Substitutions in a nanobody designed against an Actinomycetes acylphosphatase

The starting design is a nanobody (VHH) that lies across a helix, a loop and a strand of its target, an acylphosphatase from Actinomycetes. All structures and binding outcomes here come from computation, not measurement.

Target sequence: MSTQVRALIWVEGTVQGVGYRWWVTQHAERLGLVGHARNLSDGRVEIEAQGGSEAVQELIDMVTERRPRARRPGYTTGFLVEHHPPRPRAAGFHPW

Starting nanobody: QVQLQESGGGLVQAGGSLRLSCAASRSINIFYSMNWYRQPPGMQRELVATIKVSGRTKYADSVKGRFTISRDRARNTVYLQMNSLKPEDTGVYYCNALLGGFGNSREYDYWGQGTQVTVSS

The predicted pose of the binder on its target:
Amino acid sequence: MSTQVRALIWVEGTVQGVGYRWWVTQHAERLGLVGHARNLSDGRVEIEAQGGSEAVQELIDMVTERRPRARRPGYTTGFLVEHHPPRPRAAGFHPW
Amino acid sequence: QVQLQESGGGLVQAGGSLRLSCAASRSINIFYSMNWYRQPPGMQRELVATIKVSGRTKYADSVKGRFTISRDRARNTVYLQMNSLKPEDTGVYYCNALLGGFGNSREYDYWGQGTQVTVSS
């Protein structure tokens, strides 16, 4: 397994109420990632993804891709991606 | 509004190395990609290297194994390490950033002013 990494992603656009959190959760689970996808009160979706570097990189690519090959709900108009140290004892991916 | 400023160009003998820098006036964590292009004398501008916000990289075939794109997110700077330089690498090197969104009807390209690289035989 590659080095453990952690990313936080804030996604803007028409991303709430369209199945976006469940789409992210489905792919995060497939990739073996831990973290969460959460609707924020300002309309953004917050994504935390922790796992192997290639798996985290792939989730970021899926979320930020301008013409996604996989069907992605809603419309994304912007984002911010931050990298942070891994959290110890993290488990599961939660669609909060 | 985004400003990009390249630096690090110069004259170098074939086989030598140079490191180019591109400082951005905004956080590079919001761009889909940061890119290096070059324009050889009398030729069209061509893509050399890409780094996506995820960190994934891609290179033109002509530079694979010799050039490395990297970034320093804290300094909002992207680098191009150029090793084993050849006279054919001579040209003006430009930094480029794409801010466009997926679901956005418009794309915005931001370009630096360019930095000259000259490789003598």

Numbering is sequential along each chain rather than by an antibody scheme, and every substitution is in the nanobody. In CDR1, Asn29 pairs its backbone with target Val81, Ile30 rests on target Leu80, and Tyr32 lies against target Thr64, Glu65 and Arg66. In CDR2, Val53 meets target Thr64, Phe79 and Val81, while Ser54 and Arg56 bond to Asp61 on the target helix. Framework Arg73 leans on target His83. In CDR3, Phe102 pairs its backbone with target Thr76, and Glu107 forms salt bridges with target Arg66 and Arg67. Each design is made from and compared with the parent sequence, meaning the best design so far.

Design 1. The R56Y, G101Y variant, set against the parent sequence, is predicted to be a much weaker binder. No reliable pose emerges. Tyr56 cannot reproduce arginine's salt bridge to target Asp61, and Tyr101 adds bulk near target Thr76 and Thr77, but their effects cannot be separated.

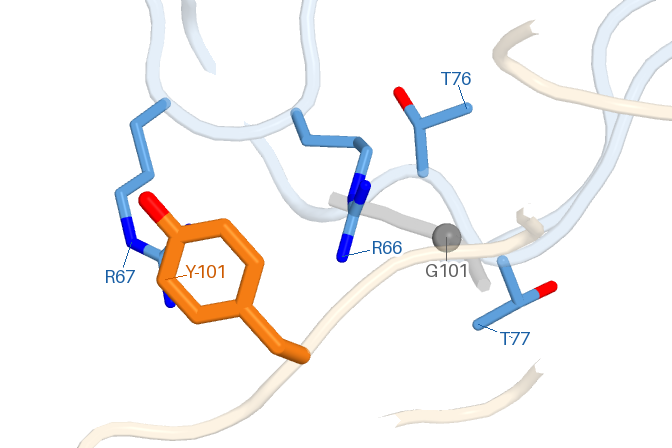
G101Y laid onto the parent pose near target Arg66, Thr76 and Thr77, with the old side chain gray, the new one orange and target residues blue. Only one of the repeated predictions is pictured each time, with dashes for its possible hydrogen bonds; the text counts only contacts that most of the models share.

Design 2. The Y32E, L99Q, G101F, F102W form is predicted to perform better than the parent sequence. Phe101 fills a patch that glycine hardly reached, lined by target Thr64, Glu65, Arg66, Arg72, Thr76, Thr77 and Phe79. Trp102 only grazes the target, Glu32 keeps contact with target Glu65, Gln99 stays clear, and Glu107 loses its salt bridges. Burying an aromatic ring may outweigh those losses, though no substitution is isolated. All four carry forward.

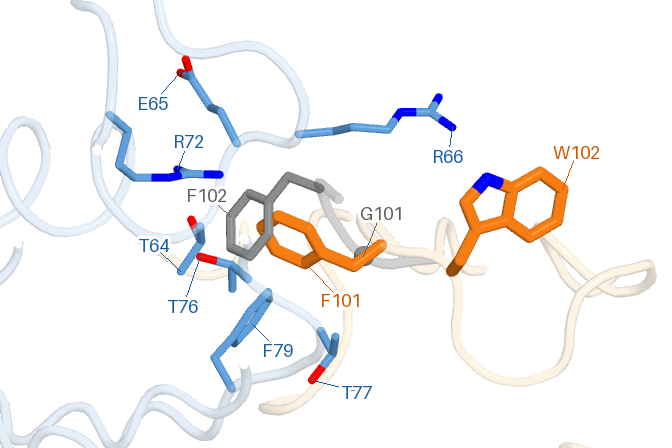
G101F and F102W near target Thr64, Arg66, Arg72, Thr76 and Phe79.

Design 3. For S27T with F31Y, the computed verdict is an improved binder. Thr27 loses serine's faint contact with target Leu80, and Tyr31 brushes target Phe79 just as phenylalanine did. Trp102 gains contact with target Arg66, but the local contacts do not explain the gain. Both substitutions are kept.

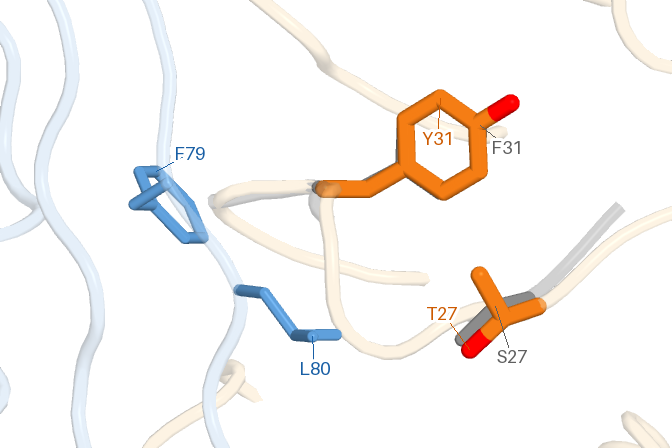
F31Y and S27T beside target Phe79 and Leu80.

Design 4. There is reason to expect that Y31F with F101G makes binding neither stronger nor weaker. In the current parent, Phe101 only skims the target, and Trp102 occupies the patch it once filled, which may be why the ring is dispensable. Gly101 gains a backbone hydrogen bond to target Arg66, and position 31 still brushes target Phe79. The parent stays.

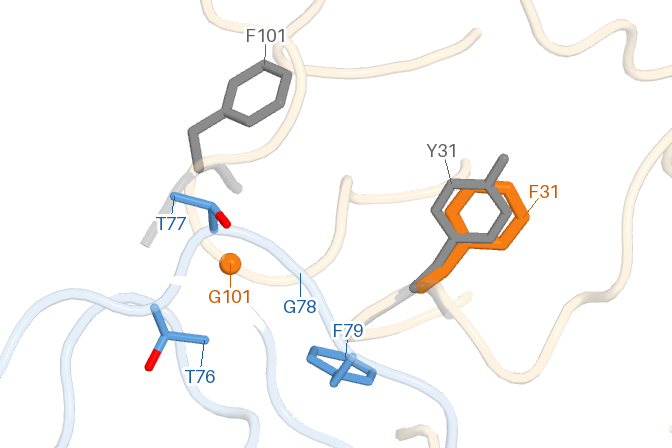
F101G and Y31F near target Thr76 to Phe79, with the old binder laid onto the new pose.

Design 5. The binder bearing N29V and W102Y is predicted to engage the target far less tightly than the parent sequence does. Val29 touches target Leu80 but loses the backbone pairing with target Val81. Tyr102 holds only target Arg66, where tryptophan spread from target Thr64 to Phe79. Nanobody Ile30 and Glu32 also lose contacts, so both CDR1 and CDR3 appear to loosen.

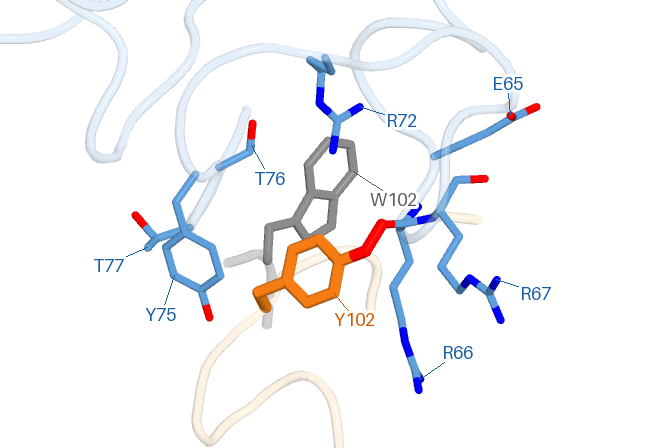
W102Y near target Arg66, Arg72 and Thr76.

Design 6. The N29S, E32Y, W102F, G103S variant is a much weaker predicted binder. Ser29 preserves the pairing with target Val81, and Tyr32 still meets target Glu65. However, Phe102 reaches only target Arg66, Ser103 makes no lasting contact, and nanobody Lys52 loses its salt bridges to target Asp61 and Glu65. The smaller ring and the lost charge pairs are both plausible causes.

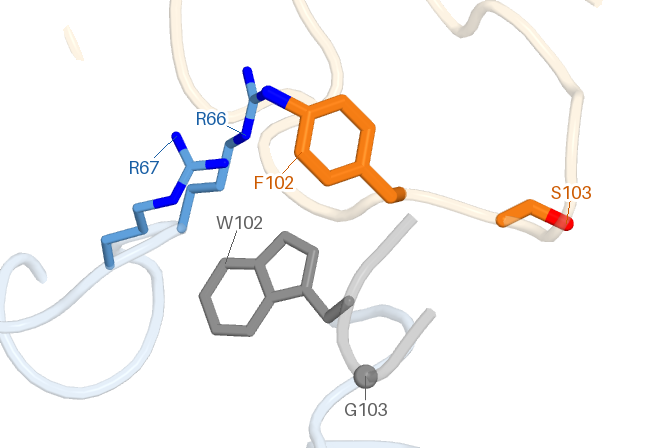
W102F and G103S near target Arg66 and Arg67, with the old binder laid onto the new pose.

Design 7. The N29S, S54T form is expected to perform far worse than the parent sequence, and its placement is uncertain. Ser54 sits against target Gln57 and Ile60 and hydrogen-bonds to target Asp61, so threonine's extra methyl group may crowd the helix. A contribution from Ser29 cannot be excluded.

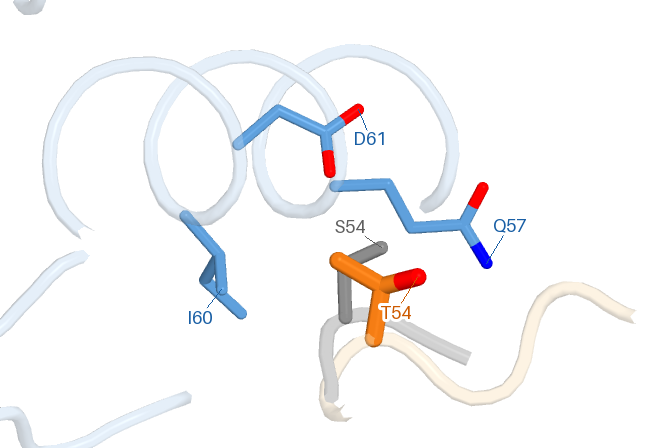
S54T beside target Gln57, Ile60 and Asp61.

Design 8. For I30Q, R56N and W102Q, the computed verdict is an impaired binder. Gln30 loses isoleucine's hydrophobic fit against target Leu80. Asn56 offers a neutral hydrogen bond to target Asp61 in place of salt bridges to target Glu58 and Asp61. Gln102 builds hydrogen bonds along target Arg72 to Thr76, but these apparently do not repay the lost packing and charge.

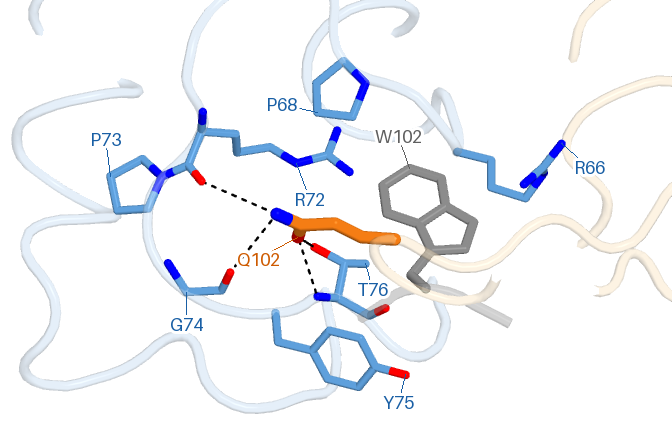
W102Q near target Arg72, Gly74, Tyr75 and Thr76.

Design 9. I30V, Y31F, E32D and G103T together are expected to make binding much weaker. Val30 and Phe31 retain the old contacts, and Thr103 stays off the target. The shorter Asp32 no longer rests on target Glu65, and nanobody Lys52 again loses both salt bridges. Since design 6 shows the same loss, Glu32 may help position Lys52, although both designs also replace Gly103.

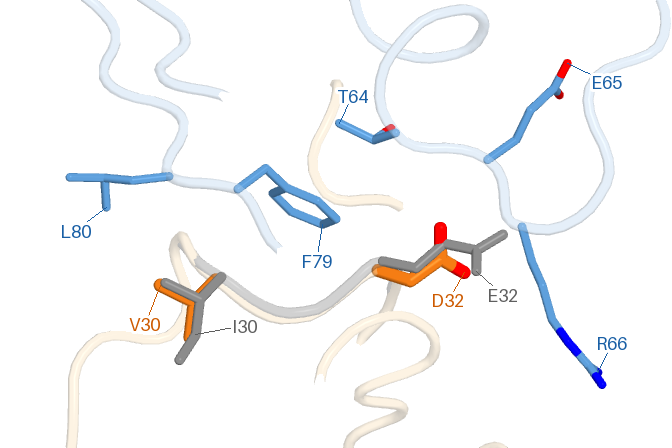
E32D and I30V near target Thr64, Glu65, Phe79 and Leu80.

Design 10. The binder bearing R56L and W102H is predicted to engage the target less tightly than the parent sequence does. Leucine has no charge to offer target Glu58 and Asp61. The small, polar His102 only grazes target Tyr75 and Thr77, leaving the patch that tryptophan covered. Either loss could account for the decline.

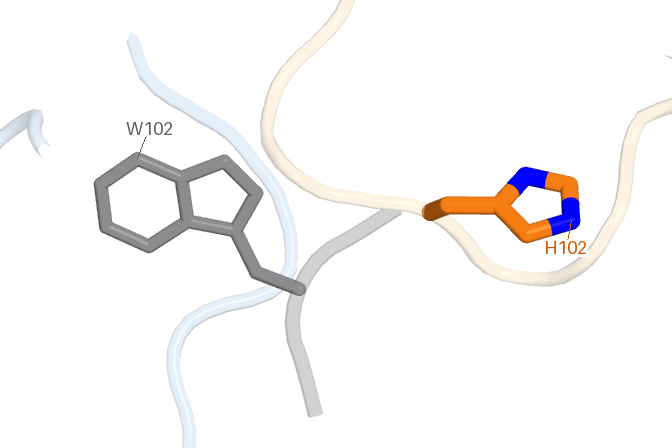
W102H with the old binder laid onto the new pose, where no target residue is close enough to be drawn.

Design 11. The F101G, Y108E, D109Q variant is predicted to be a stronger binder than the parent sequence. Glu108 forms a salt bridge with target Arg66 where tyrosine made no lasting contact, and Gln109 remains off the interface. Gly101 and Trp102 hydrogen-bond to target Arg66, and Gly103 pairs its backbone with target Thr77. CDR3 seems better seated, but F101G gave no gain in design 4, so the credit belongs to the combination. All three carry forward.

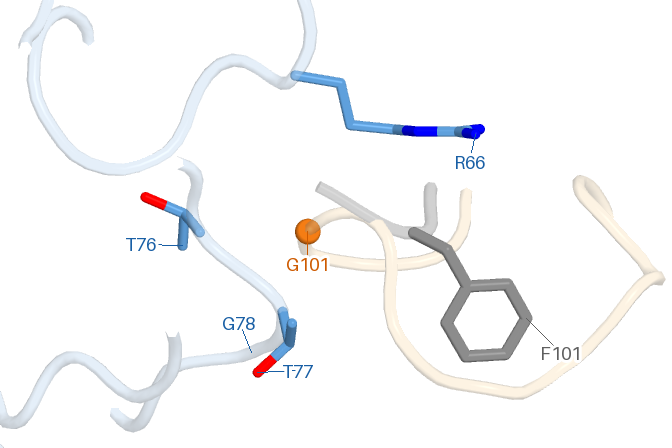
F101G near target Arg66, Thr76 and Thr77, with the old binder laid onto the new pose.

Design 12. The N29K, Y31E, R56G, G101S form is predicted to perform far worse than the parent sequence. With no dependable pose, contacts cannot identify the cause. Gly56 necessarily gives up the salt bridges to target Glu58 and Asp61, and Ser101 may disturb the backbone that bonds to target Arg66.

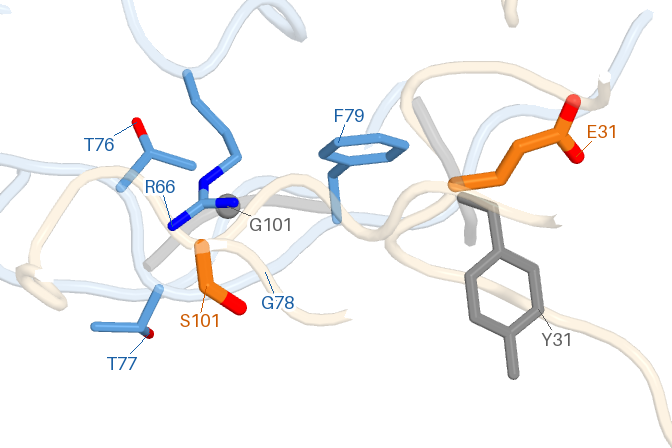
G101S and Y31E laid onto the parent pose near target Arg66, Thr77 and Phe79.

Design 13. For Y31F, R56F and G101P, the computed verdict is a severely impaired binder. Phe31 changes little, while Phe56 still touches target Gln57 but forms no salt bridges. Pro101 nestles against target Arg66, Thr76, Thr77 and Phe79, yet proline lacks an amide hydrogen and restricts the loop. The backbone bond at 101 disappears, as do the hydrogen bonds from Trp102 to target Arg66 and Thr76.

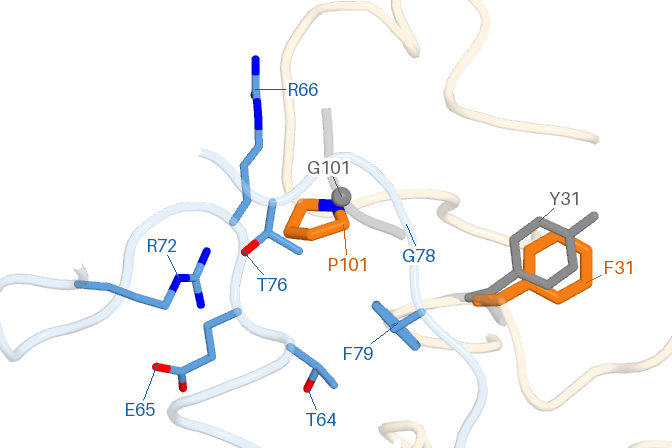
G101P and Y31F near target Arg66, Thr76 and Phe79.

Design 14. There is reason to expect that I30V, Y31W and G101F make binding weaker. Val30 and Trp31 keep the existing contacts. Phe101 returns to much of the patch it filled in design 2, but Trp102 and Gly103 lose their hydrogen bonds to target Arg66, Thr76 and Thr77. In this parent, the ring seems to displace more useful interactions than it adds.

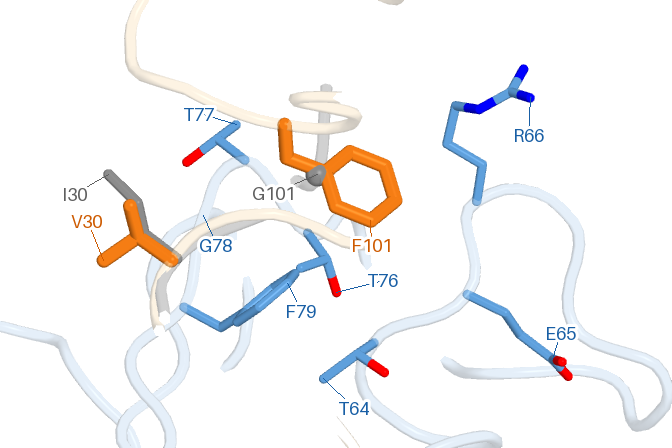
G101F and I30V near target Thr64, Arg66, Thr76 and Phe79.

Design 15. The binder bearing I30Y, G55H, Q99E and G103D is predicted to engage the target far less tightly than the parent sequence does. Tyr30 stays on target Leu80, His55 bonds to target His83, Glu99 makes a backbone bond to target Arg66, and Asp103 forms a salt bridge with target Arg72. Meanwhile, positions 101 to 103 lose their earlier hydrogen bonds, suggesting that the new contacts come at the cost of CDR3's seating.

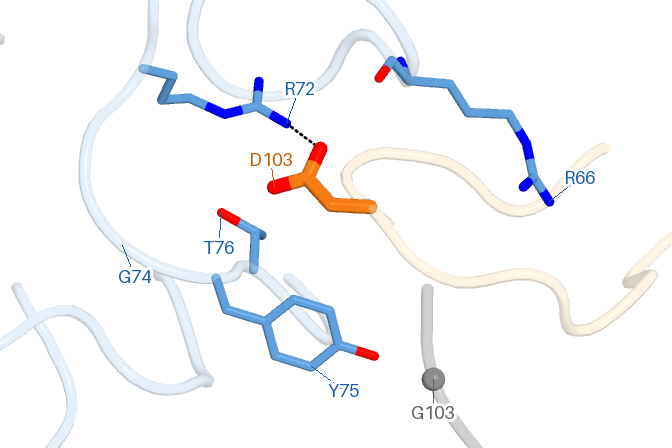
G103D near target Arg72 and Tyr75, with the old binder laid onto the new pose.

Design 16. The N29G, G103H, E108S variant is predicted to be an equivalent binder. Gly29 keeps the pairing with target Val81, which needs only backbone atoms. His103 loses the backbone bond to target Thr77, and Ser108 loses the salt bridge to target Arg66. Neither interaction appears essential, unless the substitutions offset one another. The parent is retained.

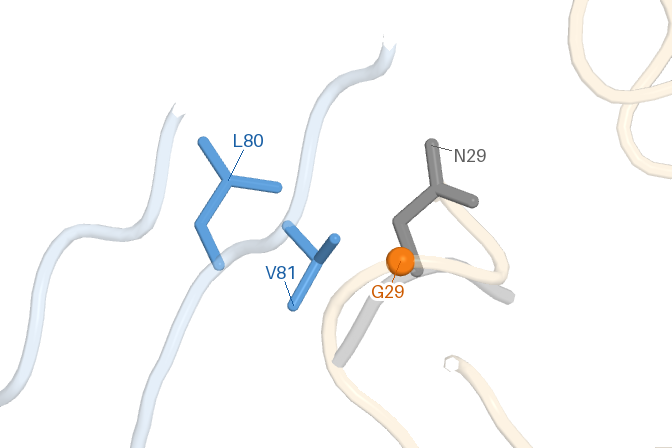
N29G beside target Leu80 and Val81.

Design 17. The K52Y, V53I form is expected to perform far worse than the parent sequence. Ile53 meets target Thr64, Phe79 and Val81 as valine did. Tyr52 gives up lysine's salt bridges to target Asp61 and Glu65, and nanobody Arg56 loses target Glu58. Lost charge pairing is the likelier cause, though crowding by isoleucine remains possible.

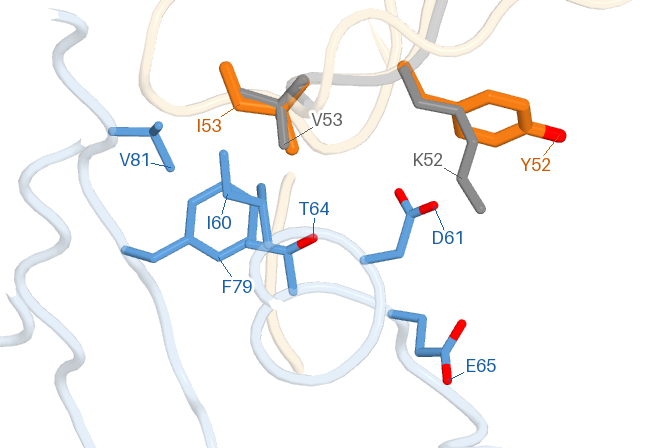
V53I and K52Y near target Asp61, Thr64, Glu65 and Phe79.

Design 18. For G55N with G103D, the computed verdict is an impaired binder. Asn55 makes only faint contacts, and nanobody Arg73 leaves target His83. Asp103 again trades the backbone bond with target Thr77 for a salt bridge to target Arg72, while Gly101 and Trp102 lose their bonds to target Arg66. The resemblance to design 15 suggests that aspartate draws the loop out of place, although both designs also replace Gly55.

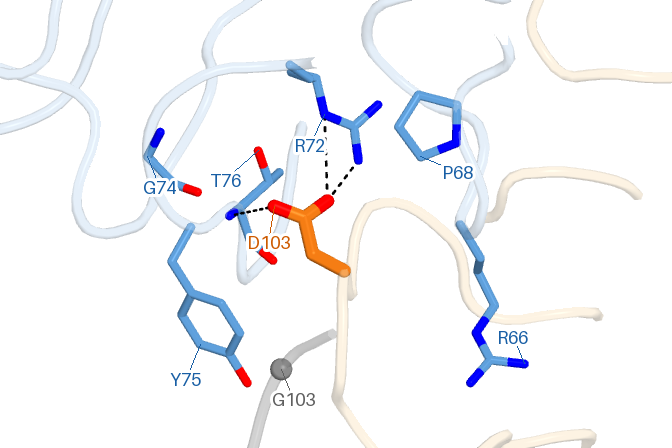
G103D near target Arg66, Arg72 and Tyr75, with the old binder laid onto the new pose.

Design 19. Y31F, E32Y, W102F and S105I together are expected to make binding much weaker. The complex cannot be modelled with confidence, so contacts offer no explanation. The substitutions remove Glu32 and Trp102, both of which hydrogen-bond to the backbone of target Arg66, and the same pair of replacements appears in design 6.

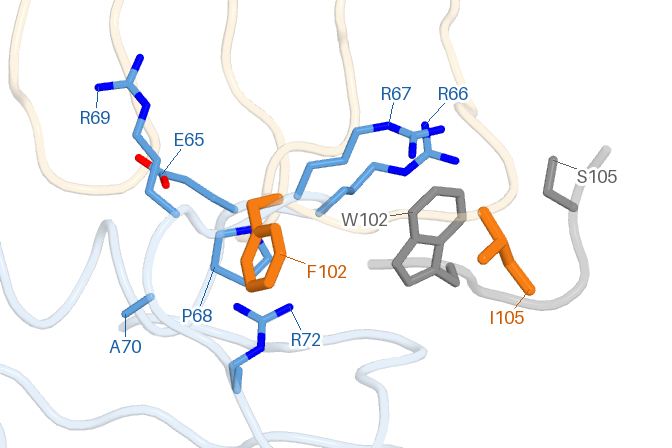
W102F and S105I laid onto the parent pose near target Arg66, Arg67 and Arg72.

The best design overall is design 11, which has a confidently modelled interface and is predicted to bind far better than the start. It carries S27T, F31Y, Y32E, L99Q, F102W, Y108E and D109Q, with position 101 back at glycine.

Final nanobody: QVQLQESGGGLVQAGGSLRLSCAASRTINIYESMNWYRQPPGMQRELVATIKVSGRTKYADSVKGRFTISRDRARNTVYLQMNSLKPEDTGVYYCNALQGGWGNSREEQYWGQGTQVTVSS

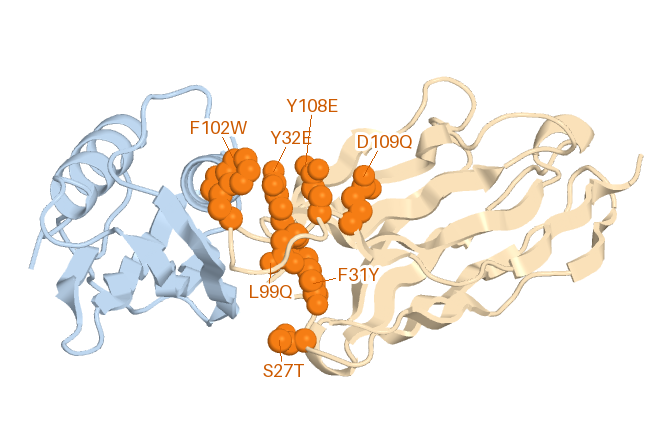
The final complex, with the target pale blue, the nanobody pale orange and side chains that differ from the start as orange spheres.

Because every design combines substitutions, the preferences of individual positions are inferences. At the target's acidic face, formed by Glu58, Asp61 and Glu65, the predictions favor long, positive side chains, namely nanobody Lys52 and Arg56, with a small hydrogen-bonding Ser54 between them. Along the target strand, they favor backbone pairing from nanobody position 29 to target Val81, hydrophobic Ile30 against target Leu80, and compact Val53 against target Thr64, Phe79 and Val81.

Around target Arg66, Thr76 and Thr77, the predictions favor nanobody Glu32 and a large Trp102 flanked by glycines that leave the backbone free to hydrogen-bond. Glu108 complements target Arg66 but appears optional. They disfavor removing positive charge from CDR2, replacing Glu32, shrinking Trp102, and adding proline or bulk at 101 or aspartate at 103 where this disrupts the hydrogen bonds that seat CDR3.